Editing a Minibinder Against a CheW-like Domain

The target is a CheW-like domain-containing protein from Chlorobiales. The site of interest combines several strands, the loops beside them and a helical stretch near the N-terminus, and the binder is a 91-residue miniprotein. All structures and binding effects described here come from computation, not from experiment.

Target sequence: MGEINLDEVNTLSSDAIKWLGNLEAEKTRSNIEAEDEAREQYIVVLVSDREIAFRVTDIEAILNVQRVSPVPGVPKYVLGICNVRGEITSVVNLHTILGLDQRRKSRRDRAAEKMVIVHGEIFSVGFLVDSVLDVIRVAEREVVKINAADGELSHIAPLSRGLYARPGEENRANDVILMDTERLLGTKELSQFQ

Starting binder sequence: MLLEKLKELIELSGVRAQVLVFQGVNEDGEEVYLIWVFKEDENGRFRLIQPEEPIEVPKSEYEKKEENEEELKELFEEIYEKIKKVVEESR

Structure prediction before any mutation:
Amino acid sequence: MGEINLDEVNTLSSDAIKWLGNLEAEKTRSNIEAEDEAREQYIVVLVSDREIAFRVTDIEAILNVQRVSPVPGVPKYVLGICNVRGEITSVVNLHTILGLDQRRKSRRDRAAEKMVIVHGEIFSVGFLVDSVLDVIRVAEREVVKINAADGELSHIAPLSRGLYARPGEENRANDVILMDTERLLGTKELSQFQ
Amino acid sequence: MLLEKLKELIELSGVRAQVLVFQGVNEDGEEVYLIWVFKEDENGRFRLIQPEEPIEVPKSEYEKKEENEEELKELFEEIYEKIKKVVEESR
């Protein structure tokens, strides 16, 4: 438990300085290694019973749920708007967009909710998710396309990059659904927020 | 920006963690960097740390210090110690 000592603190300070150091050398080495086995970092969120992931480079922010200002005359999946860094951002219920049933939530479940602000080429949208779980690094070879005829996932498949199976997971129903941000934001439901 | 370099894995006190840094606004309307910490569990998953609160760093504080190497080093040491503390205090 208490493994912090003076040597570790001094080492961490030195490591932080070294980490800030020779950026040029790390940039060159990283580019070479990325070409051999490119991996993308994803944040995994919980939406109903499904694990959904967004590329970190597509995420503008992760926020605790803020007060959302209601907007008259919007569809039910639009929770309203909020101010993100001086910009007005639409907040939507990701359950509804993906066609997933929303389970009844306890007070503890609501406390785990987060807003994930996702940006595309043109605009950003805030998604209310049940929780933020973990981060993963995914190689292209690990992505399995969803068969469009796969009934349970047919609604989500056109909005995804595919599935990622967690190491050691044998139940394919628990695979992580990797979202395709541009396809998601290009839906009729979301593209009107441009 | 140097805070974006905190997004990568840093081994802390024998427990691995990852951090993600985003820009945001706090409850007072102040622009901040939000640092979310993910701690490696016994299965190798980097889970969001409990309690699920980001570390906030005012952007004005970073910008004030970013051209003075000694002050910037001190700021990163403070941030690093905050991350280390929450990783060590979580389960």
């Amino acid at each position: 438990m208490g493994e912090i000592n003076l040597d570790e603190v001094n080492t961490l300070s030195s490591d932080a300085i070294k980490w800030l150091g020779n950026l040029e050398a790390e940039k060159t080495r990283s580019n070479i290694e990325a070409e051999d086995e490119a991996r993308e970092q994803y944040i995994v969120v919980l939406v109903s019973d499904r694990e959904i992931a967004f590329r970190v480079t597509d995420i503008e922010a992760i926020l605790n749920v803020q007060r959302v200002s209601p907007v008259p005359g919007v569809p039910k999946y639009v929770l309203g708007i909020c101010n993100v860094r001086g910009e007005i951002t639409s907040v939507v219920n990701l359950h509804t967009i993906l066609g997933l049933d929303q389970r009844r939530k306890s007070r503890r479940d609501r406390a785990a909710e987060k807003m994930v602000i996702v940006h595309g080429e043109i605009f950003s949208v805030g998604f209310l998710v049940d929780s933020v779980l973990d981060v993963i690094r995914v190689a292209e070879r690990e992505v399995v396309k969803i068969n469009a005829a796969d009934g349970e996932l047919s609604h989500i498949a056109p909005l995804s990059r595919g599935l990622y199976a967690r190491p050691g997971e044998e139940n394919r129903a628990n695979d992580v659904i990797l979202m395709d941000t541009e396809r998601l934001l290009g839906t009729k439901e979301l593209s009107q927020f441009q | 920006m140097l805070l974006e370099k905190l997004k990568e894995l840093i081994e802390l006190s024998g427990v691995r963690a990852q951090v993600l840094v985003f820009q945001g606004v706090n409850e007072d309307g102040e622009e901040v960097y939000l640092i979310w910490v993910f701690k490696e569990d016994e299965n190798g998953r980097f889970r969001l740390i409990q309690p699920e609160e980001p570390i906030e760093v005012p952007k004005s504080e970073y910008e004030k210090k970013e051209e003075n190497e000694e002050e910037l080093k001190e700021l990163f040491e403070e941030i690093y110690e905050k991350i280390k503390k929450v990783v060590e205090e979580s389960r």

In the starting model, the binder's strands lie against the target's strands, while binder L6 and F76 meet target W19 and L20, respectively. Each design is made from the current lead and compared with it, beginning with this starting sequence.

The first design is F38R. Binder F38, on the third strand, rests against target V132, D134 and V135. Predicted binding is greatly reduced, and the model cannot place the variant with confidence. Arginine might seem a good partner for D134, but the likely cost is the loss of a flat, nonpolar ring over the valines. The edit is dropped.

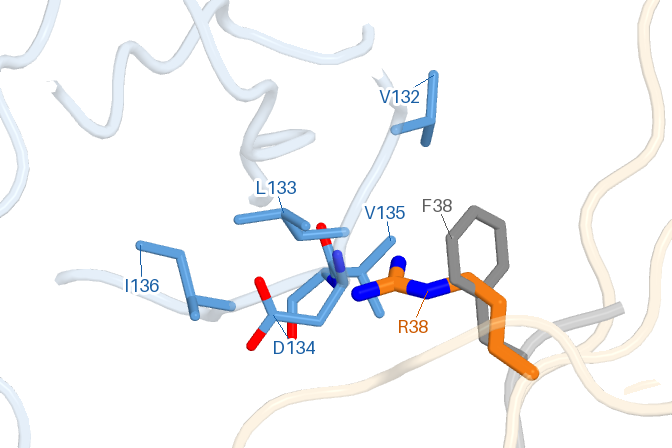
Binder edit F38R, laid onto the earlier pose beside target V132 to I136, with the old side chain gray, the new one orange and target residues blue. Each close-up shows one of several predicted models, with close polar atoms joined by dashes; some don't hold up in repeat predictions, and the text doesn't count them.

Next comes L3I, in the binder's N-terminal loop, where leucine has no lasting contact with the target. Predicted binding is essentially unchanged. Isoleucine makes no lasting contact either, so exchanging these similar side chains probably matters little to the interface. The starting sequence remains the current lead.

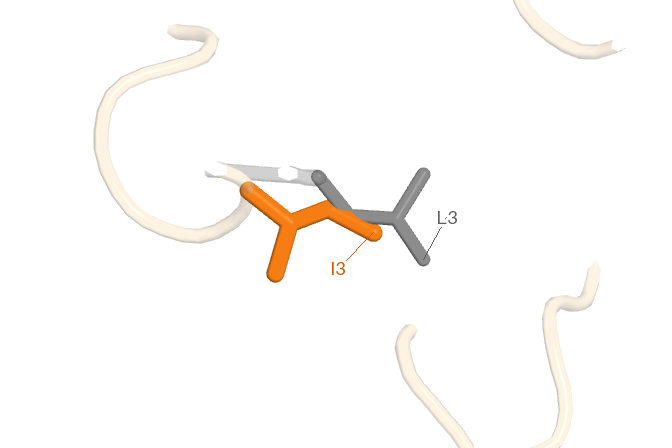
Binder edit L3I, with no target residue near enough to draw.

E52D shortens an acidic loop residue that lies against target K114 and forms a salt bridge with it. The edit is predicted to boost binding. Aspartate keeps both interactions, so the contacts alone do not explain the gain. With one less methylene group, it may give up less freedom of movement on pairing with the lysine. This design becomes the current lead.

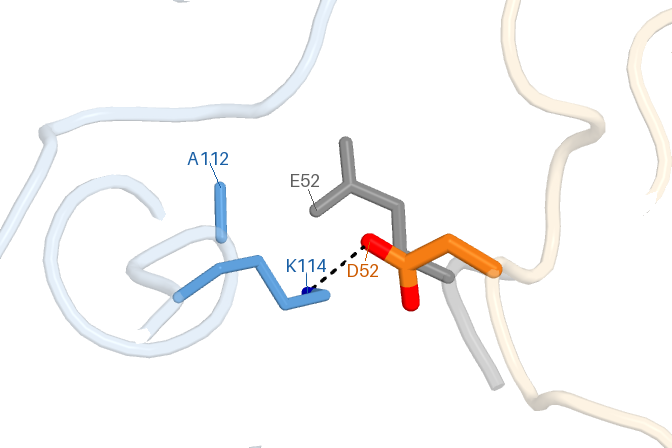
Binder edit E52D near target A112 and K114.

F38Y adds a hydroxyl to the binder ring that covers target V132, D134 and V135. By the model, this design is far less likely to bind, and no reliable arrangement of the complex emerges. Since tyrosine and arginine both fare poorly, aromatic character alone seems insufficient: the position may have little room for extra length or a polar tip. F38 stays.

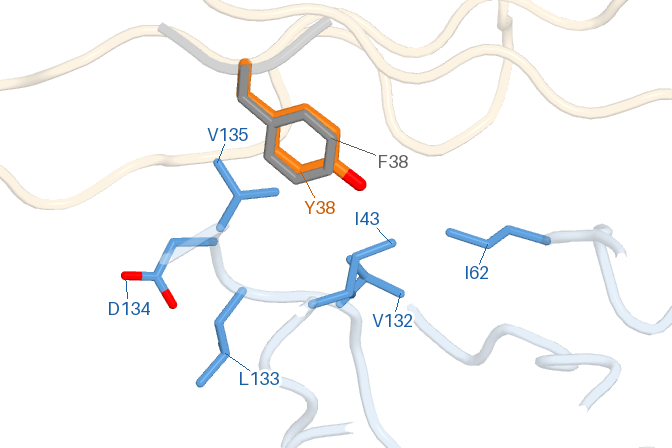
Binder edit F38Y, laid onto the earlier pose among target I43, I62 and V132 to V135.

R47W changes a residue on the binder's fourth strand that only grazes target L133 and D134. The edit is predicted to be very harmful, leaving the binder without a dependable placement. The slight original contacts do not account for this. However, the neighboring binder residues F46 and L48 form backbone hydrogen bonds with target V135 and L133, and a bulky ring between them might disturb that strand pairing. R47 is retained.

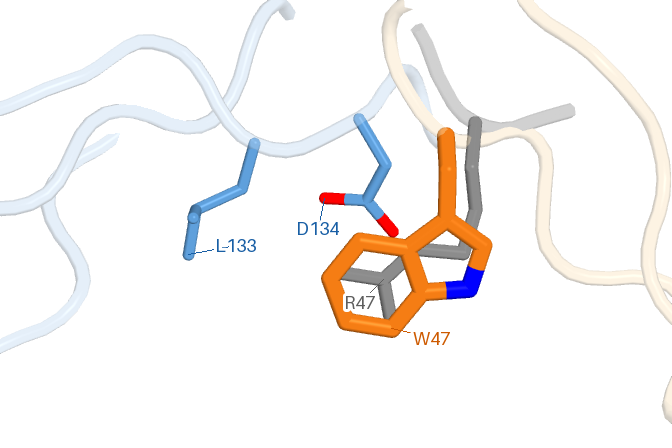
Binder edit R47W beside target L133 and D134.

L34W enlarges a third-strand residue that lightly brushes target I62 and L63. Predicted binding stays about the same. Tryptophan settles against target L63, but binder W36 loses its hydrogen bond to the backbone of target I62, and binder E77 loses its contacts with target S13 and A16. The new packing may simply offset these losses, and the edit is not kept.

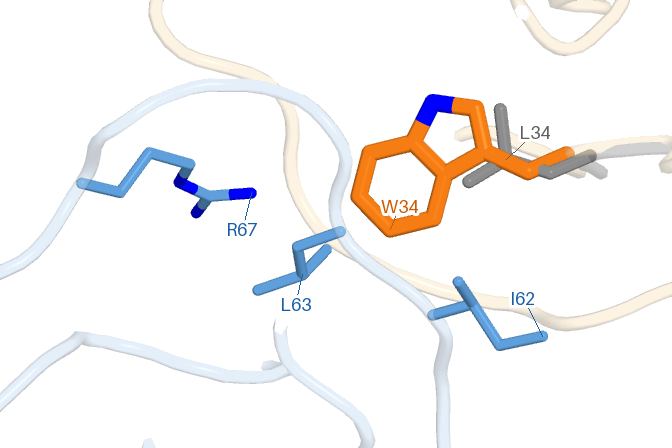
Binder edit L34W near target I62, L63 and R67.

The next design is N26Q/R47Y. Binder N26, on the second strand, is just within reach of target R67, while R47 skims target L133 and D134. Together the edits are predicted to diminish binding sharply, and the position of the binder becomes uncertain. Their effects cannot be separated, although the result with R47W makes a second aromatic residue at that position the natural suspect. Neither is carried forward.

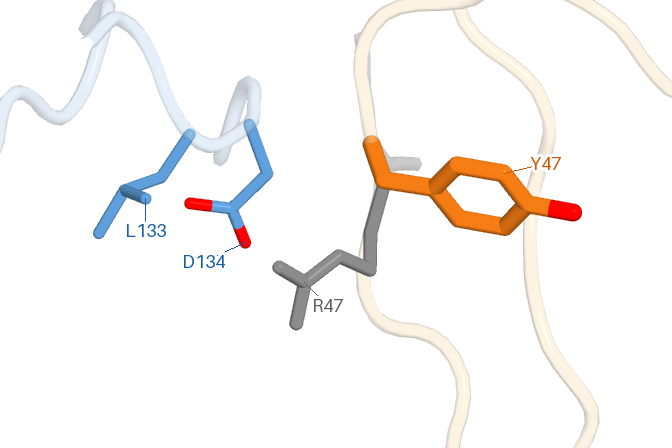
The R47Y edit of N26Q/R47Y, laid onto the earlier pose beside target L133 and D134.

I10K puts a charge on the binder's first strand, where isoleucine leans on target W19. The edit is predicted to be roughly harmless. Lysine makes no persistent contact, the binder shifts, and binder E77 loses touch with target L12, S13 and A16. Binder L2, however, now meets W19, and may compensate by covering the tryptophan. The current lead keeps I10.

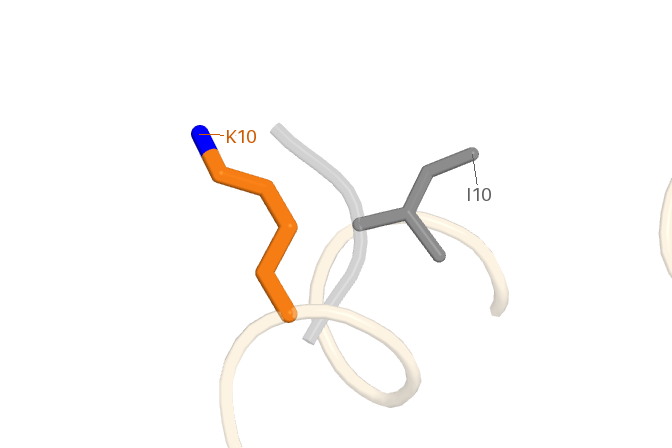
Binder edit I10K, with the old binder laid onto the new pose and no target residue near enough to draw.

F22Y/R45E alters two strands. In the current lead, binder F22 nestles among target I43, I59, E60, A61 and I62. Binder R45 forms a salt bridge with target D134 and also lies against the like-charged R166. Predicted binding is greatly reduced. The binder adopts a different pose, with Y22 against target P75, Q192 and F193 and with E45 making no stable contact. A hydroxyl may suit the largely nonpolar pocket poorly, and glutamate may repel D134, but either edit or both could be responsible. Both are discarded.

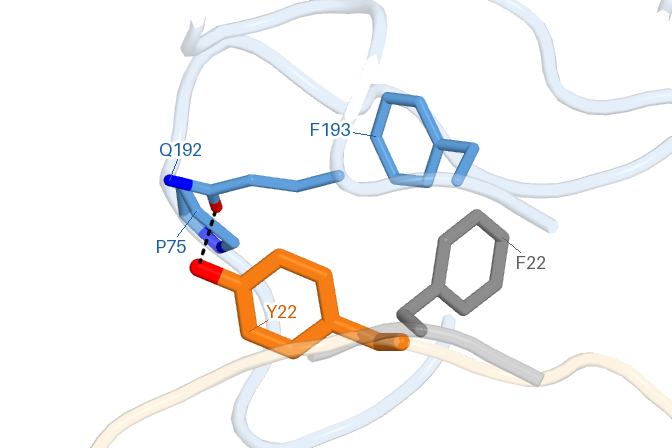
The F22Y edit of F22Y/R45E near target P75, Q192 and F193, with the old binder laid onto the new pose.

F22L/F38Y replaces the binder ring in the target's I43 and I59 to I62 pocket along with the one over target V132, D134 and V135. The model finds this design much less likely to bind and gives it no trustworthy placement. Because F38Y has that effect by itself, the result says little about leucine at position 22. The current lead stands.

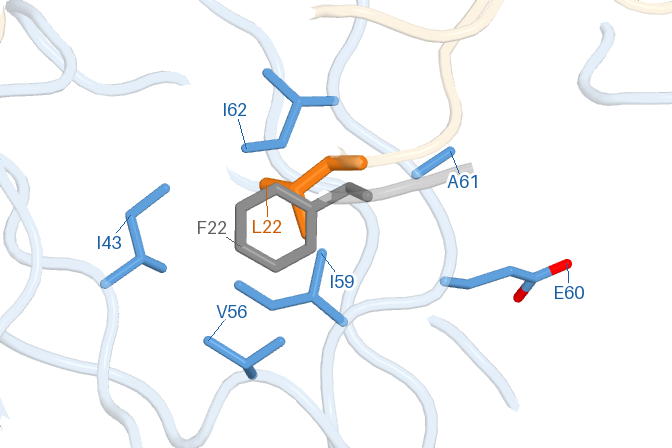
The F22L edit of F22L/F38Y among target I43, V56 and I59 to I62.

In L2R/Q23H, the binder's loop residue L2 starts with no regular target contact, and Q23, on the second strand, has only marginal contact with target E60, A61 and R85. Predicted binding is improved. H23 lies against target R85, and its backbone forms a hydrogen bond with the backbone of target E60, while R2 stays clear of the target. Binder F22 also reaches target V56 and binder M1 meets target L23, although binder K59 comes near the like-charged target R85.

Histidine's flat ring can stack against arginine, which may seat the strand more closely. That makes Q23H the more plausible contributor, but neither edit is tested alone. Both join E52D in the current lead.

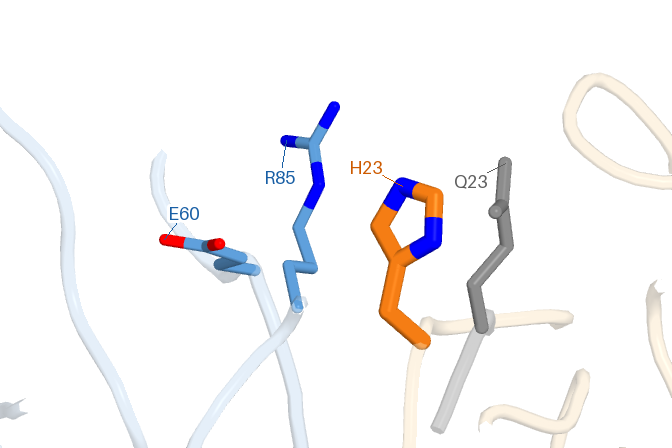
The Q23H edit of L2R/Q23H beside target E60 and R85.

L48F changes a fourth-strand residue that sits against target V132 and pairs through its backbone with target L133. The edit is predicted to diminish binding. Phenylalanine keeps those interactions and adds contact with target K114, but the binder shifts. Although binder V25 gains contact with target R85, binder F22 loses target V56 and E60, and H23 loses its backbone hydrogen bond. The larger ring seems to gain local contact at the expense of the fit along the second strand, so L48 stays.

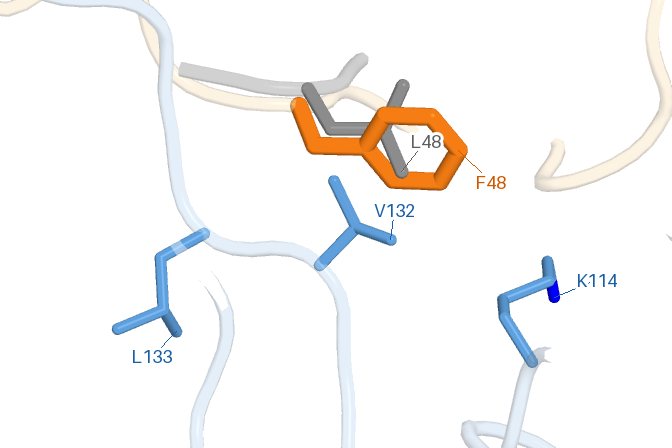
Binder edit L48F near target K114, V132 and L133.

F38Y/E69D combines a change to the binder ring over target V132, D134 and V135 with one in the binder's second helix, where E69 sits close to the like-charged target E8. Predicted binding falls steeply, and the model settles on no convincing complex. This matches the other designs containing F38Y. Any benefit from shortening E69 is impossible to judge, and neither edit is kept.

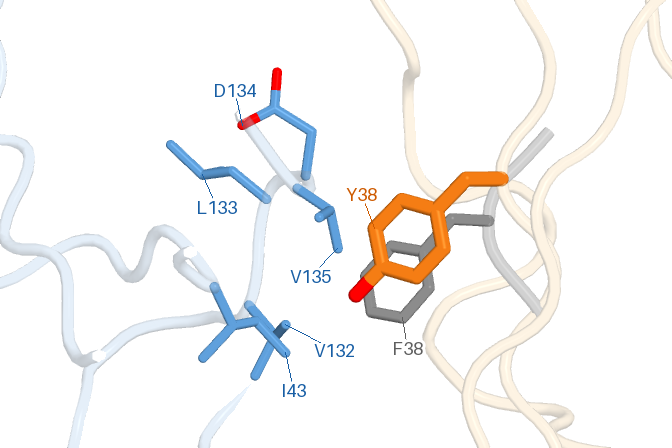
The F38Y edit of F38Y/E69D among target I43 and V132 to V135.

E31Q/E81T removes two negative charges. Binder E31, on the third strand, grazes target R85 and G86, and binder E81, in the second helix, hydrogen bonds to target S13. Predicted binding is about unchanged. Q31 now rests against target R85, whereas the shorter T81 has no lasting contact. Elsewhere, binder I79 gains contact with target W19 and binder E77 loses target L12. These small changes may cancel, and the current lead is retained.

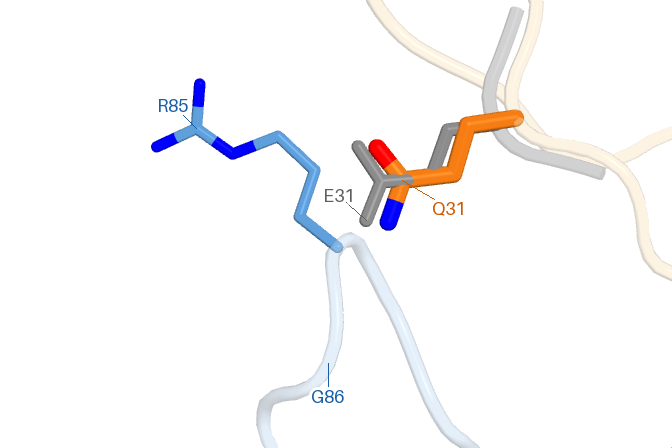
The E31Q edit of E31Q/E81T beside target R85 and G86.

F22L is now made alone. In the current lead, binder F22 spans target I43, V56 and I59 through I62. The edit is predicted to be very harmful. Leucine reaches only A61 and I62, and the binder shifts. Binder F38 picks up target I43, but binder M1 and E8 lose target L23, and binder E77 loses its hydrogen bond to the backbone of target S13. Leucine is nonpolar but apparently too small to fill this pocket, and F22 is kept.

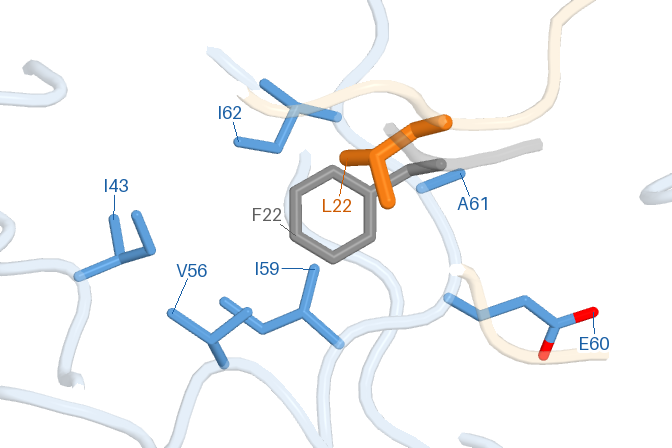
Binder edit F22L among target I43, V56 and I59 to I62.

N26H replaces the binder asparagine at the fringe of target R67. The edit is predicted to be about neutral. Histidine has no steady partner, and binder E77 and E81 lose their hydrogen bonds to target S13, which suggests that those bonds are not essential. The edit is not adopted.

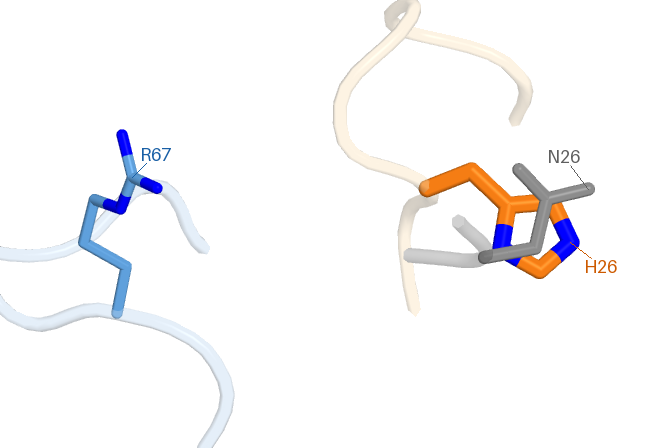
Binder edit N26H near target R67.

The best design overall is L2R/Q23H/E52D. It is predicted to bind better than the starting sequence, and its interface is modelled with confidence.

Final binder sequence: MRLEKLKELIELSGVRAQVLVFHGVNEDGEEVYLIWVFKEDENGRFRLIQPDEPIEVPKSEYEKKEENEEELKELFEEIYEKIKKVVEESR

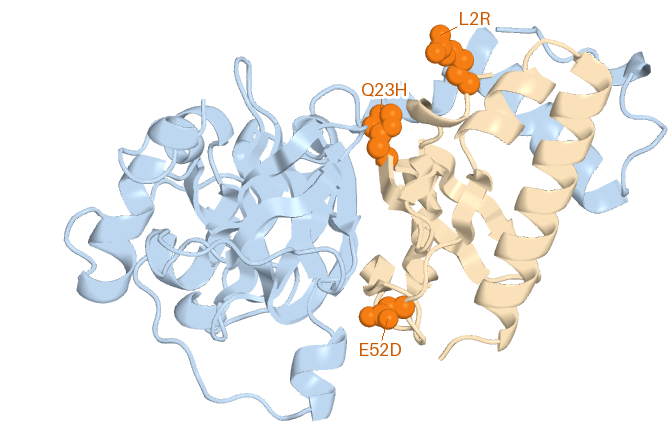
The whole final complex, with the target pale blue, the binder pale orange and the side chains that differ from the start as orange spheres.

For this target, the predictions favor two phenylalanine anchors: binder F22 in the pocket formed by target I43, V56 and I59 to I62, and binder F38 over target V132, D134 and V135. They also favor intact backbone pairing with target L133, V135 and E60, with leucine at binder position 48 and arginine at 47. Aspartate is preferred to glutamate at binder position 52, opposite target K114, and histidine at 23, tested only alongside R2, appears to suit target R85. Binder R45 provides a salt bridge to target D134, though its own contribution is not isolated. The binder's N-terminal segment and second helix cover target W19, L20 and L23, and some of the contacts in this region appear more forgiving.

The changes to avoid, by the model, are a smaller side chain at binder position 22, a polar or charged tip at 38, and aromatic bulk at 47 or 48. Added contact is predicted to be of little use when it displaces the anchors or the strand pairing.